The target is a type III secretion system chaperone from Aquibium, possibly one domain of a longer protein. The binder is a 65-residue minibinder. The chemical problem is a mixed surface: a greasy patch of methionine, leucine, tryptophan and phenylalanine, ringed by arginines and a few acids, beside a strand whose backbone can pair with a neighbor. A binder has to bury oil against oil without leaving charged or polar groups stranded. Everything below, structures and outcomes alike, is computed, not measured: it is a model's judgement of how well each interface should hold.

Target sequence: MDAGQTIRTLATKLGLSDTAFDADGRLTIELGRGAVLYAARLDDHVVEWSVPLPDIDFADPAMMWVMLEANLLGSGTGAGRLAVDGDHAAFFCERWVVRGMDEKETERRFDEMAAVAAYWLGEGADLLMEKAEQRRLRGARDAAPPAAGEEMLVMRA

Starting design: GSHRLVSFELALIEDEETGEEMYEISLYPVDDPDYEEIFSLEFPPDMEEEAIAEALKAMEEYFAQ

The two are predicted to dock like this:
């Protein structure tokens, strides 16, 4: 299929009417509960999906590192990637090369992508925020004056 | 209208001169069909903080263009 056919297949699956790329090759699908899915036609056979992740706060180096780790661990088959925009908003993104995909494969890939996006919208975001906080606490501990033990060493010398 | 996104990857690589394991941070433009690398930096495992600082700087410079 091409990118346009891919979207028509998914619109039928999702029961959506009037769903197609606009003149700029962009599409927005509302998933409910405030979740949004964007599609961009990068060329006739490449679709880039992106999902805003409002619960991820890309505030500092600690968050970048934990997102890098998540992308390393999730860089296997079929998984997308975490990304950011110029305002530090976080996204889950997945690139589809749709040449040779049939309707069954398209529906399967969409279901898999939606499940991964749901993870990053909820449990995954919580985990990233927790890991980033743990990394900040280790960094603060390492930068702080030595614990009482080191001060005791100086005092005992 | 264009909405620019940057993804970032961490990879394990081998130093060509020493044979030692190194990390590589790479930045990519998600919304670019060519997916041309914006930035890459190879670093040893004990230089994570310095490498992150350089990657963040490169990302901010990209978005400022």
């Amino acid at each position: 299929m091409d990118a346009g056919q891919t979207i028509r297949t998914l619109a039928t699956k999702l029961g959506l009417s009037d769903t197609a790329f606009d003149a700029d090759g962009r599409l927005t699908i509302e998933l409910g509960r405030g979740a949004v899915l964007y599609a961009a036609r990068l060329d006739d056979h490449v679709v880039e999906w992106s999902v805003p992740l409002p619960d991820i706060d890309f505030a500092d180096p600690a968050m970048m590192w934990v997102m890098l780790e998540a992308n390393l661990l999730g860089s296997g088959t079929g998984a997308g990637r975490l990304a950011v925009d110029g305002d530090h908003a976080a996204f889950f993104c997945e690139r589809w090369v749709v040449r040779g995909m049939d309707e069954k494969e398209t529906e399967r890939r969409f279901d898999e992508m939606a499940a991964v996006a749901a993870y990053w919208l909820g449990e995954g975001a919580d985990l990233l925020m927790e890991k980033a906080e743990q990394r900040r606490l280790r960094g603060a501990r390492d930068a702080a004056p030595p614990a009482a033990g080191e001060e005791m060493l100086v005092m005992r010398a | 209208g264009s909405h620019r996104l940057v993804s970032f990857e961490l990879a394990l690589i081998e130093d060509e001169e020493t044979g030692e394991e190194m990390y590589e941070i790479s930045l990519y433009p998600v919304d670019d069909p060519d997916y041309e690398e914006i930035f890459s930096l190879e670093f040893p495992p004990d230089m994570e903080e310095e490498a992150i600082a350089e990657a963040l700087k490169a990302m901010e410079e990209y978005f400022a263009q």

In the starting design, binder strand 1 lay along the target, with the backbone of Val6 paired to target Val84. Phe8 and Leu10 on that strand, and Ile52 and Leu56 on helix 1, covered the greasy patch around target Met64, Trp65 and Leu68. Glu9 and Glu48 formed salt bridges with target Arg81 and Arg135. Each round below changed the current lead, which at first was this design.

The first round tried F8Y + F63H. The double variant's grip on the target was predicted to be far looser than before. On strand 1, Phe8 had sat against target Met64, Met67, Leu68 and Val84; Tyr8 kept those neighbors and added Phe58. At the end of helix 1, His63 lost Phe63's contact with Val84 but gained a hydrogen bond to the backbone of Gly86. One likely reason is that both changes put polar groups where plain greasy rings had been. The lead was unchanged.

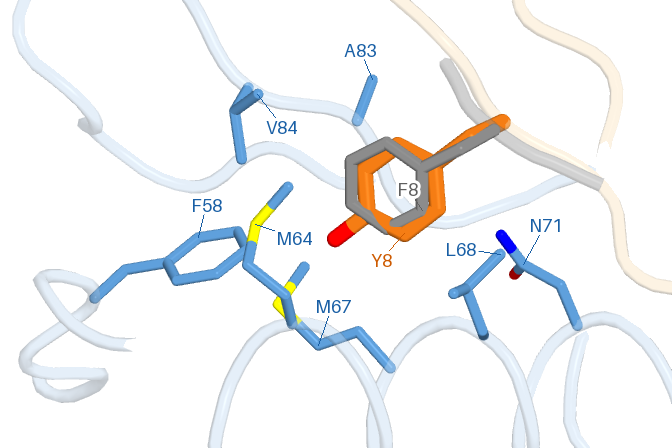
Close-up of F8Y, with the old side chain in gray, the new one in orange and target residues in blue, among them Met64, Met67, Leu68 and Val84. Here and below, any dashes link polar atoms that lie close in one sampled model; the text counts only contacts that most of the models share.

The next round paired E48F + F63S. The model said this combination greatly weakened the interface with the target. Glu48, on helix 1, had touched target Trp65 and bridged to Arg135; Phe48 kept the tryptophan but could not pair with the arginine. Phe63 had covered target Val84, Asp85 and Gly86, while Ser63 only grazed the last two. The loss probably reflects missing charge pairing, missing greasy surface, or both. Neither mutation was kept.

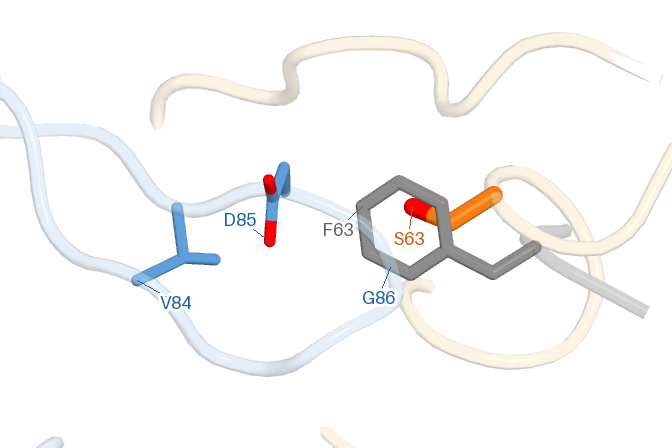
Close-up of F63S beside target Val84, Asp85 and Gly86.

Then came L10F + E48D + F63M. The takeaway for this trio: binding was predicted to deteriorate badly. Phe10, on strand 1, touched the same target residues as Leu10 had: Trp65, Leu68 and Leu72. Asp48 kept both the tryptophan contact and the salt bridge to Arg135. Met63 stayed near Asp85 and Gly86 but lost Val84. The contacts explain only a little of so large a drop, and the three mutations can't be separated. The lead stood.

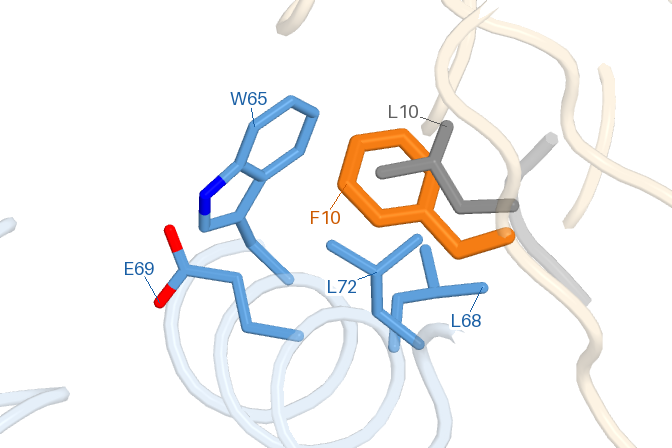
Close-up of L10F, with target Trp65, Leu68 and Leu72 around it.

The next round was L5I + E48T. Predicted affinity for the double variant went up. Ile5, in the loop before strand 1, kept its contact with target Phe91 but gave up the one with Asp85. Thr48 still touched target Trp65 but lost the salt bridge to Arg135. Binder Tyr23 picked up Trp65 as Phe43 let it go. On paper that is as much lost as gained, so the contacts don't account for the improvement, nor do they show which mutation earned it. Both were carried forward in a new lead.

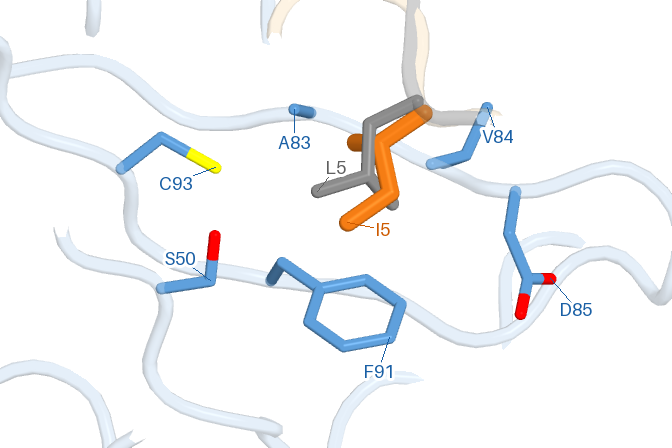
Close-up of L5I near target Val84, Asp85 and Phe91.

With Ile5 in place, the next round tried H3R + I5Y. Under this pair, predicted affinity for the target went down. His3, in the leading loop, had a hydrogen bond to target Asp85; Arg3 kept only a contact with Phe91. Tyr5 gained a hydrogen bond to target Ser50 and touched Asp85 as well as Phe91. More contacts did not mean a better score, perhaps because a bulky, partly polar ring suits this spot less than a compact greasy side chain. The lead kept His3 and Ile5.

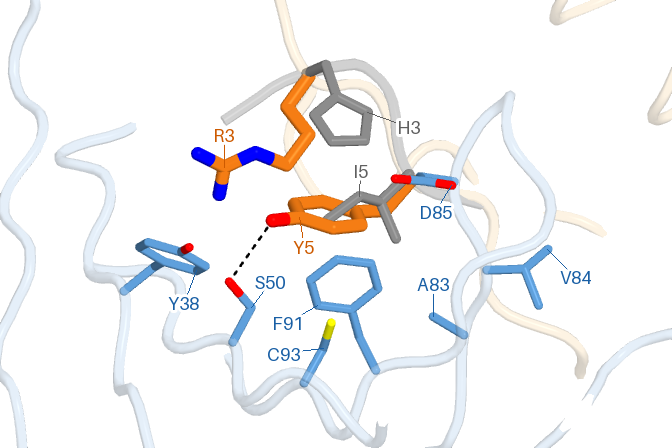
Close-up of H3R and I5Y, with target Ser50, Asp85 and Phe91 among the residues drawn.

Strand 1 came up again with S7A + F8L, joined by E49D on helix 1. This variant's grip on the target was predicted to be tighter than before. Leu8 gave up Phe8's contacts with target Phe58 and Met64 but kept Met67, Leu68 and Val84. Its backbone held its hydrogen bond to Asn71 and gained a pairing with Leu82. Ala7 sat as lightly on the target as Ser7 had, and Asp49 kept Glu49's salt bridge to Arg135. The extra backbone pairing may have helped, though the three mutations were never tested apart. All three joined the lead.

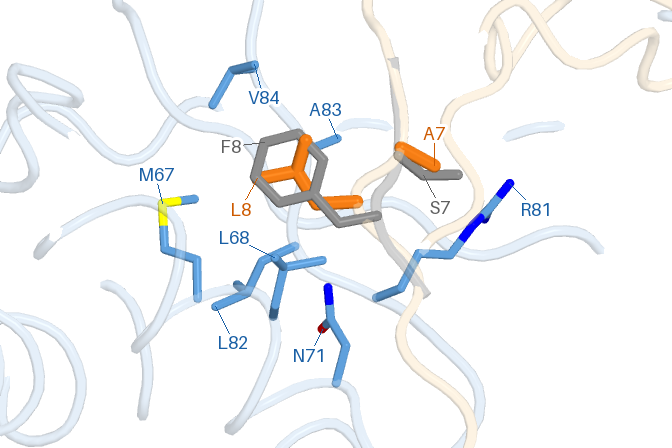
Close-up of S7A and F8L, with target Met67, Leu68, Asn71, Leu82 and Val84.

Next came R4K + D15S + I52T. The model said this set left the interface with the target about as it was. Lys4, in the loop, brushed the target as lightly as Arg4 had, and residue 15 had no steady contact either way. Thr52, on helix 1, still lay against target Pro61, Met64 and Trp65. Threonine is smaller and more polar than isoleucine, but it evidently covers enough here. The lead did not change.

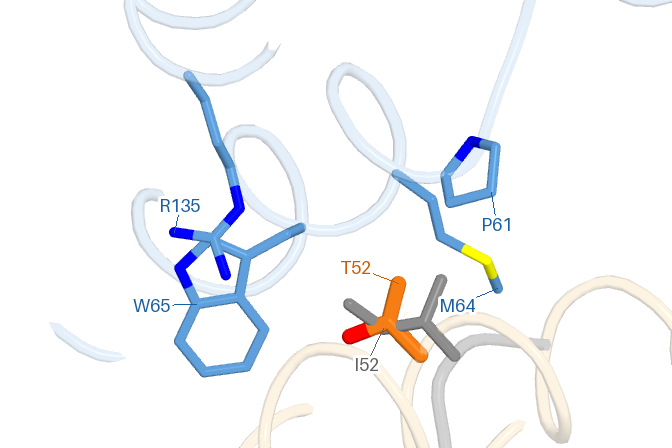
Close-up of I52T against target Pro61, Met64 and Trp65.

L12D + M59L followed. The takeaway for the pair: predicted binding held roughly steady. Residue 12, on strand 1, only grazed target Leu72 as leucine or as aspartate. On helix 1, Leu59 covered the same target residues as Met59, Phe58 and Val84. Swapping one greasy side chain for another of similar size plausibly costs little. The lead stayed as it was.

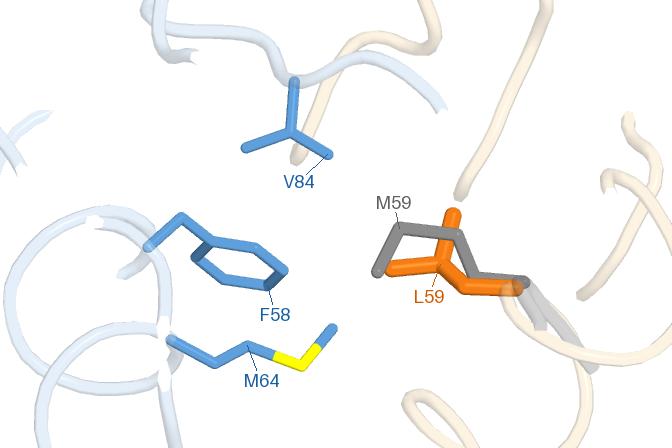
Close-up of M59L beside target Phe58, Met64 and Val84.

R4K returned, this time with L56M. Predicted affinity for the variant stayed about the same. On helix 1, Leu56 had touched target Phe58, Pro61 and Met64; Met56 exchanged Phe58 for Asp60 and kept the other two. Methionine is also greasy, which probably explains the small effect. The lead stood.

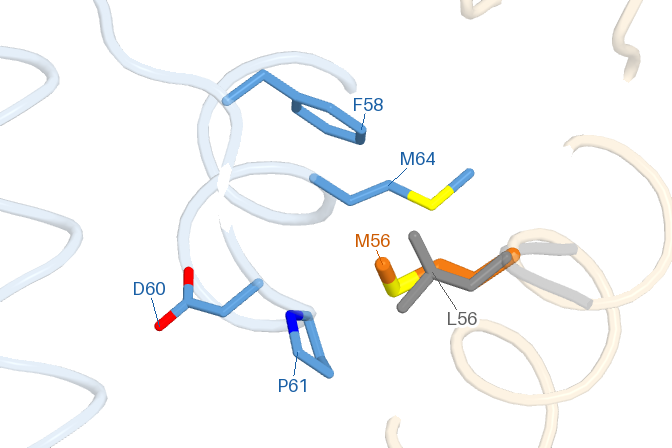
Close-up of L56M, with target Phe58, Asp60, Pro61 and Met64.

The next round combined I5Y + V6M + Y35A. Under these mutations, predicted affinity for the target went down. Tyr5 again reached target Ser50 and Asp85 while holding Phe91. Met6 kept the backbone pairing with target Val84, which does not depend on the side chain. In a loop across the interface, Ala35 lost all of Tyr35's contact with target Arg95, including a hydrogen bond. That loss may have contributed, but so may Tyr5. None of the three was kept.

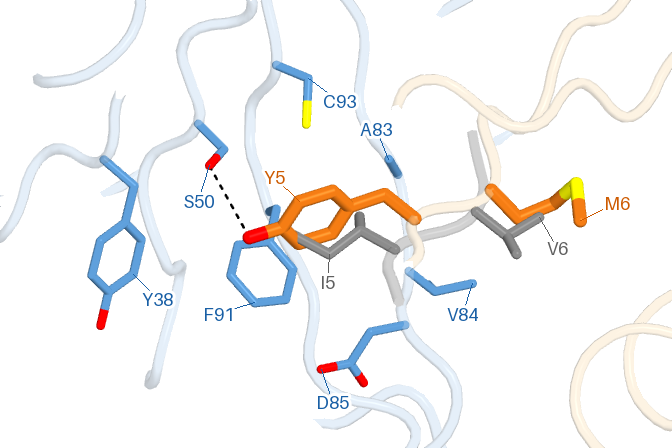
Close-up of I5Y and V6M, with target Ser50, Val84, Asp85 and Phe91 among the residues drawn.

G1A + L8I + V30A came next. This variant's grip on the target was predicted to be looser than before. Residue 1 touched nothing in either form. Ile8 stayed on target Met67 and Leu68 but lost Val84 and the backbone pairing with Leu82. In the loop, Ala30 kept its backbone hydrogen bond to Arg95 but lost Val30's contacts with Glu48 and Cys93 of the target. Less greasy cover at both positions is a reasonable explanation, with the blame unassigned. The lead kept Leu8 and Val30.

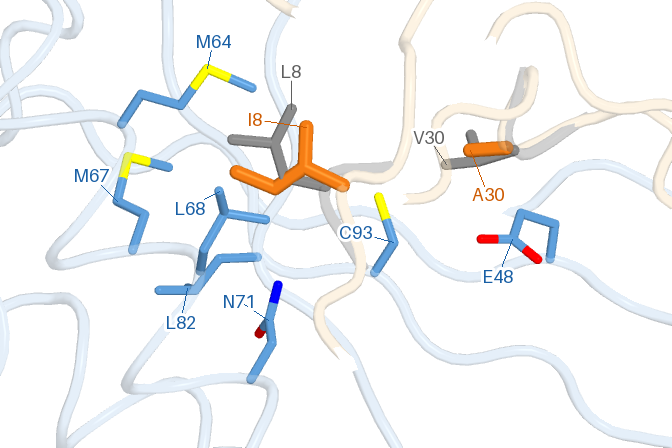
Close-up of L8I and V30A, with target Glu48, Met67, Leu68, Leu82 and Cys93 among the residues drawn.

Another round joined R4K + E42A + L56M. The model said the interface with the target was left much as before. Residue 42, on strand 3, had no steady contact to lose. Met56 this time kept target Phe58, Pro61 and Met64 and added Asp60. As one greasy side chain stood in for another, little change is unsurprising. The lead was untouched.

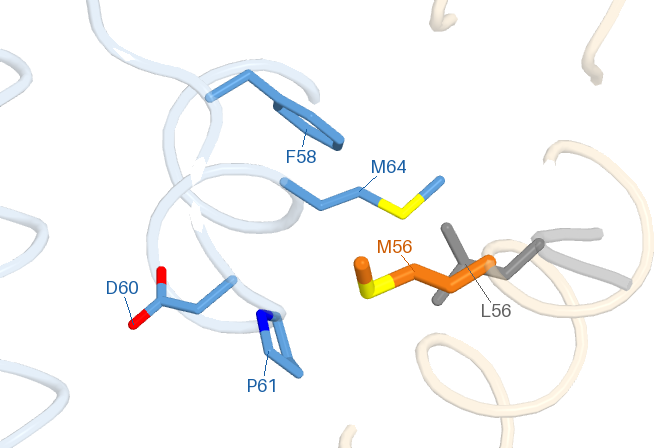
Close-up of L56M near target Phe58, Asp60, Pro61 and Met64.

R4K + I52T then appeared as a simple pair. The takeaway: predicted binding held about steady. Thr52 again covered target Pro61, Met64 and Trp65, and binder Phe43 also touched Trp65. Isoleucine's extra bulk seems dispensable at this helix position. Still, the lead kept Ile52.

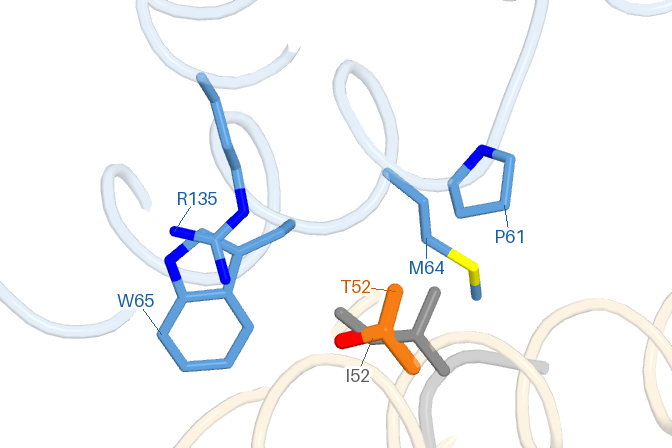
Close-up of I52T, with target Pro61, Met64, Trp65 and Arg135.

Two loop positions changed in R4Y + D31Q. Predicted affinity for the variant stayed about the same. Tyr4 grazed target Val84, Asp85 and Gly86 just as Arg4 had. Gln31 went from a light touch to a hydrogen bond with target Arg26 and contact with Leu42. It also gave up aspartate's negative charge near that arginine, which may have offset the gain. The lead stayed put.

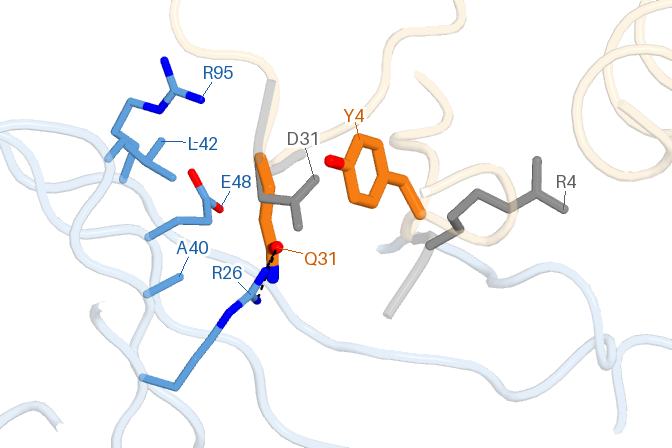
Close-up of R4Y and D31Q, with target Arg26, Leu42 and Arg95 among the residues drawn.

The next set was L12D + E37P + L56M. Under it, predicted affinity for the target held roughly steady. Asp12 still only grazed target Leu72, and loop residue 37 touched nothing before or after. Met56 again exchanged target Phe58 for Asp60. A few contacts elsewhere fell away, including the hydrogen bond from binder Tyr28 to target Arg81, with no clear effect on the outcome. The lead was kept.

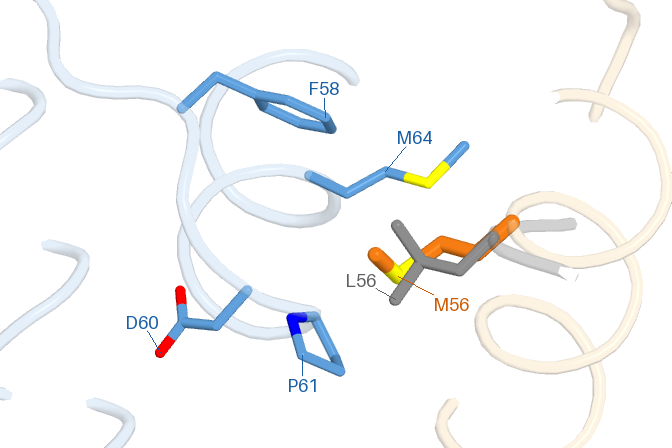
Close-up of L56M, with target Phe58, Asp60, Pro61 and Met64 nearby.

I5A + Y35K revisited two earlier positions. This variant's grip on the target was predicted to be about as tight as before. Ala5 lost target Ala83 and Phe91 and touched Asp85 instead. Lys35 still lay against target Arg95, but with like charges side by side and no hydrogen bond. Both look like losses, and the contacts don't explain why the prediction barely moved. The lead kept Ile5 and Tyr35.

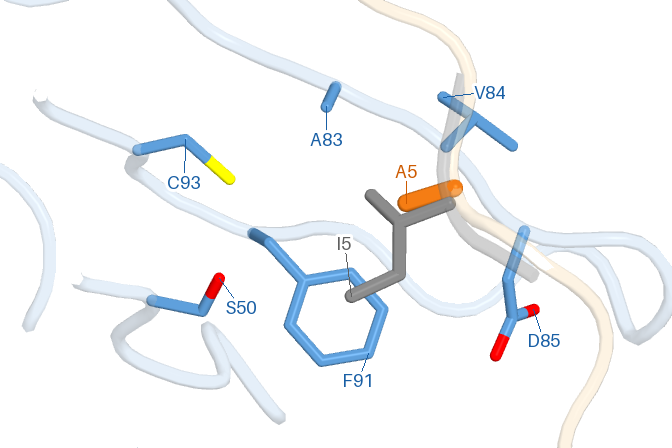
Close-up of I5A, with target Ala83, Asp85 and Phe91 among the residues drawn.

L8Y + F63M put new side chains at two positions already seen. The model said the pair greatly weakened the interface with the target. Tyr8 regained target Phe58 and Met64 but lost Met67 and the backbone pairing with Leu82. Met63 kept Phe63's contacts with Asp85 and Gly86. Tyrosine's polar hydroxyl may fit poorly in this greasy patch, though Met63 could share the blame. Neither mutation was adopted.

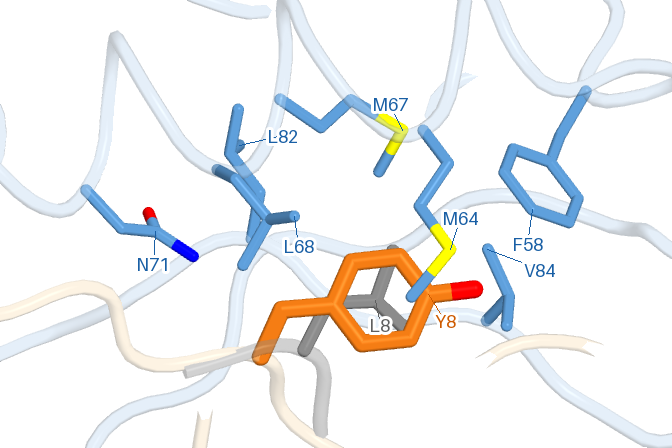
Close-up of L8Y, with target Phe58, Met64, Met67, Leu68 and Leu82 among the residues drawn.

The overall best was therefore the lead set by S7A + F8L + E49D on top of L5I + E48T, and it was predicted to bind better than the starting design.

Best design: GSHRIVALELALIEDEETGEEMYEISLYPVDDPDYEEIFSLEFPPDMTDEAIAEALKAMEEYFAQ

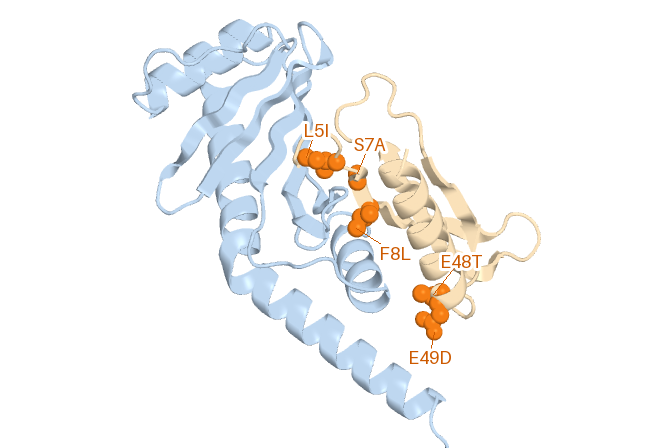
The whole complex, with the target in pale blue, the binder in pale orange, and the side chains that differ from the start shown as orange spheres.

What does this target want from a binder? The predictions favor a strand whose backbone pairs with target Val84, and a purely greasy side chain at position 8 over Met67 and Leu68. Leucine came in with an improvement, isoleucine with a loss, and tyrosine with two large losses, always in company. Position 63 seems to want phenylalanine: histidine, serine and methionine all appeared in steep drops, though never alone. At position 5, compact greasy residues look safer than tyrosine. Positions 52, 56 and 59 need cover for Phe58, Pro61, Met64 and Trp65, but are forgiving about which side chain provides it. An acid at position 49 can answer Arg135, and threonine is acceptable at 48 in that setting. Keeping valine at 30 and avoiding alanine at 35 are sensible but unproven choices. Above all, avoid placing polar groups in the greasy patch, and don't count contacts as if each were worth the same.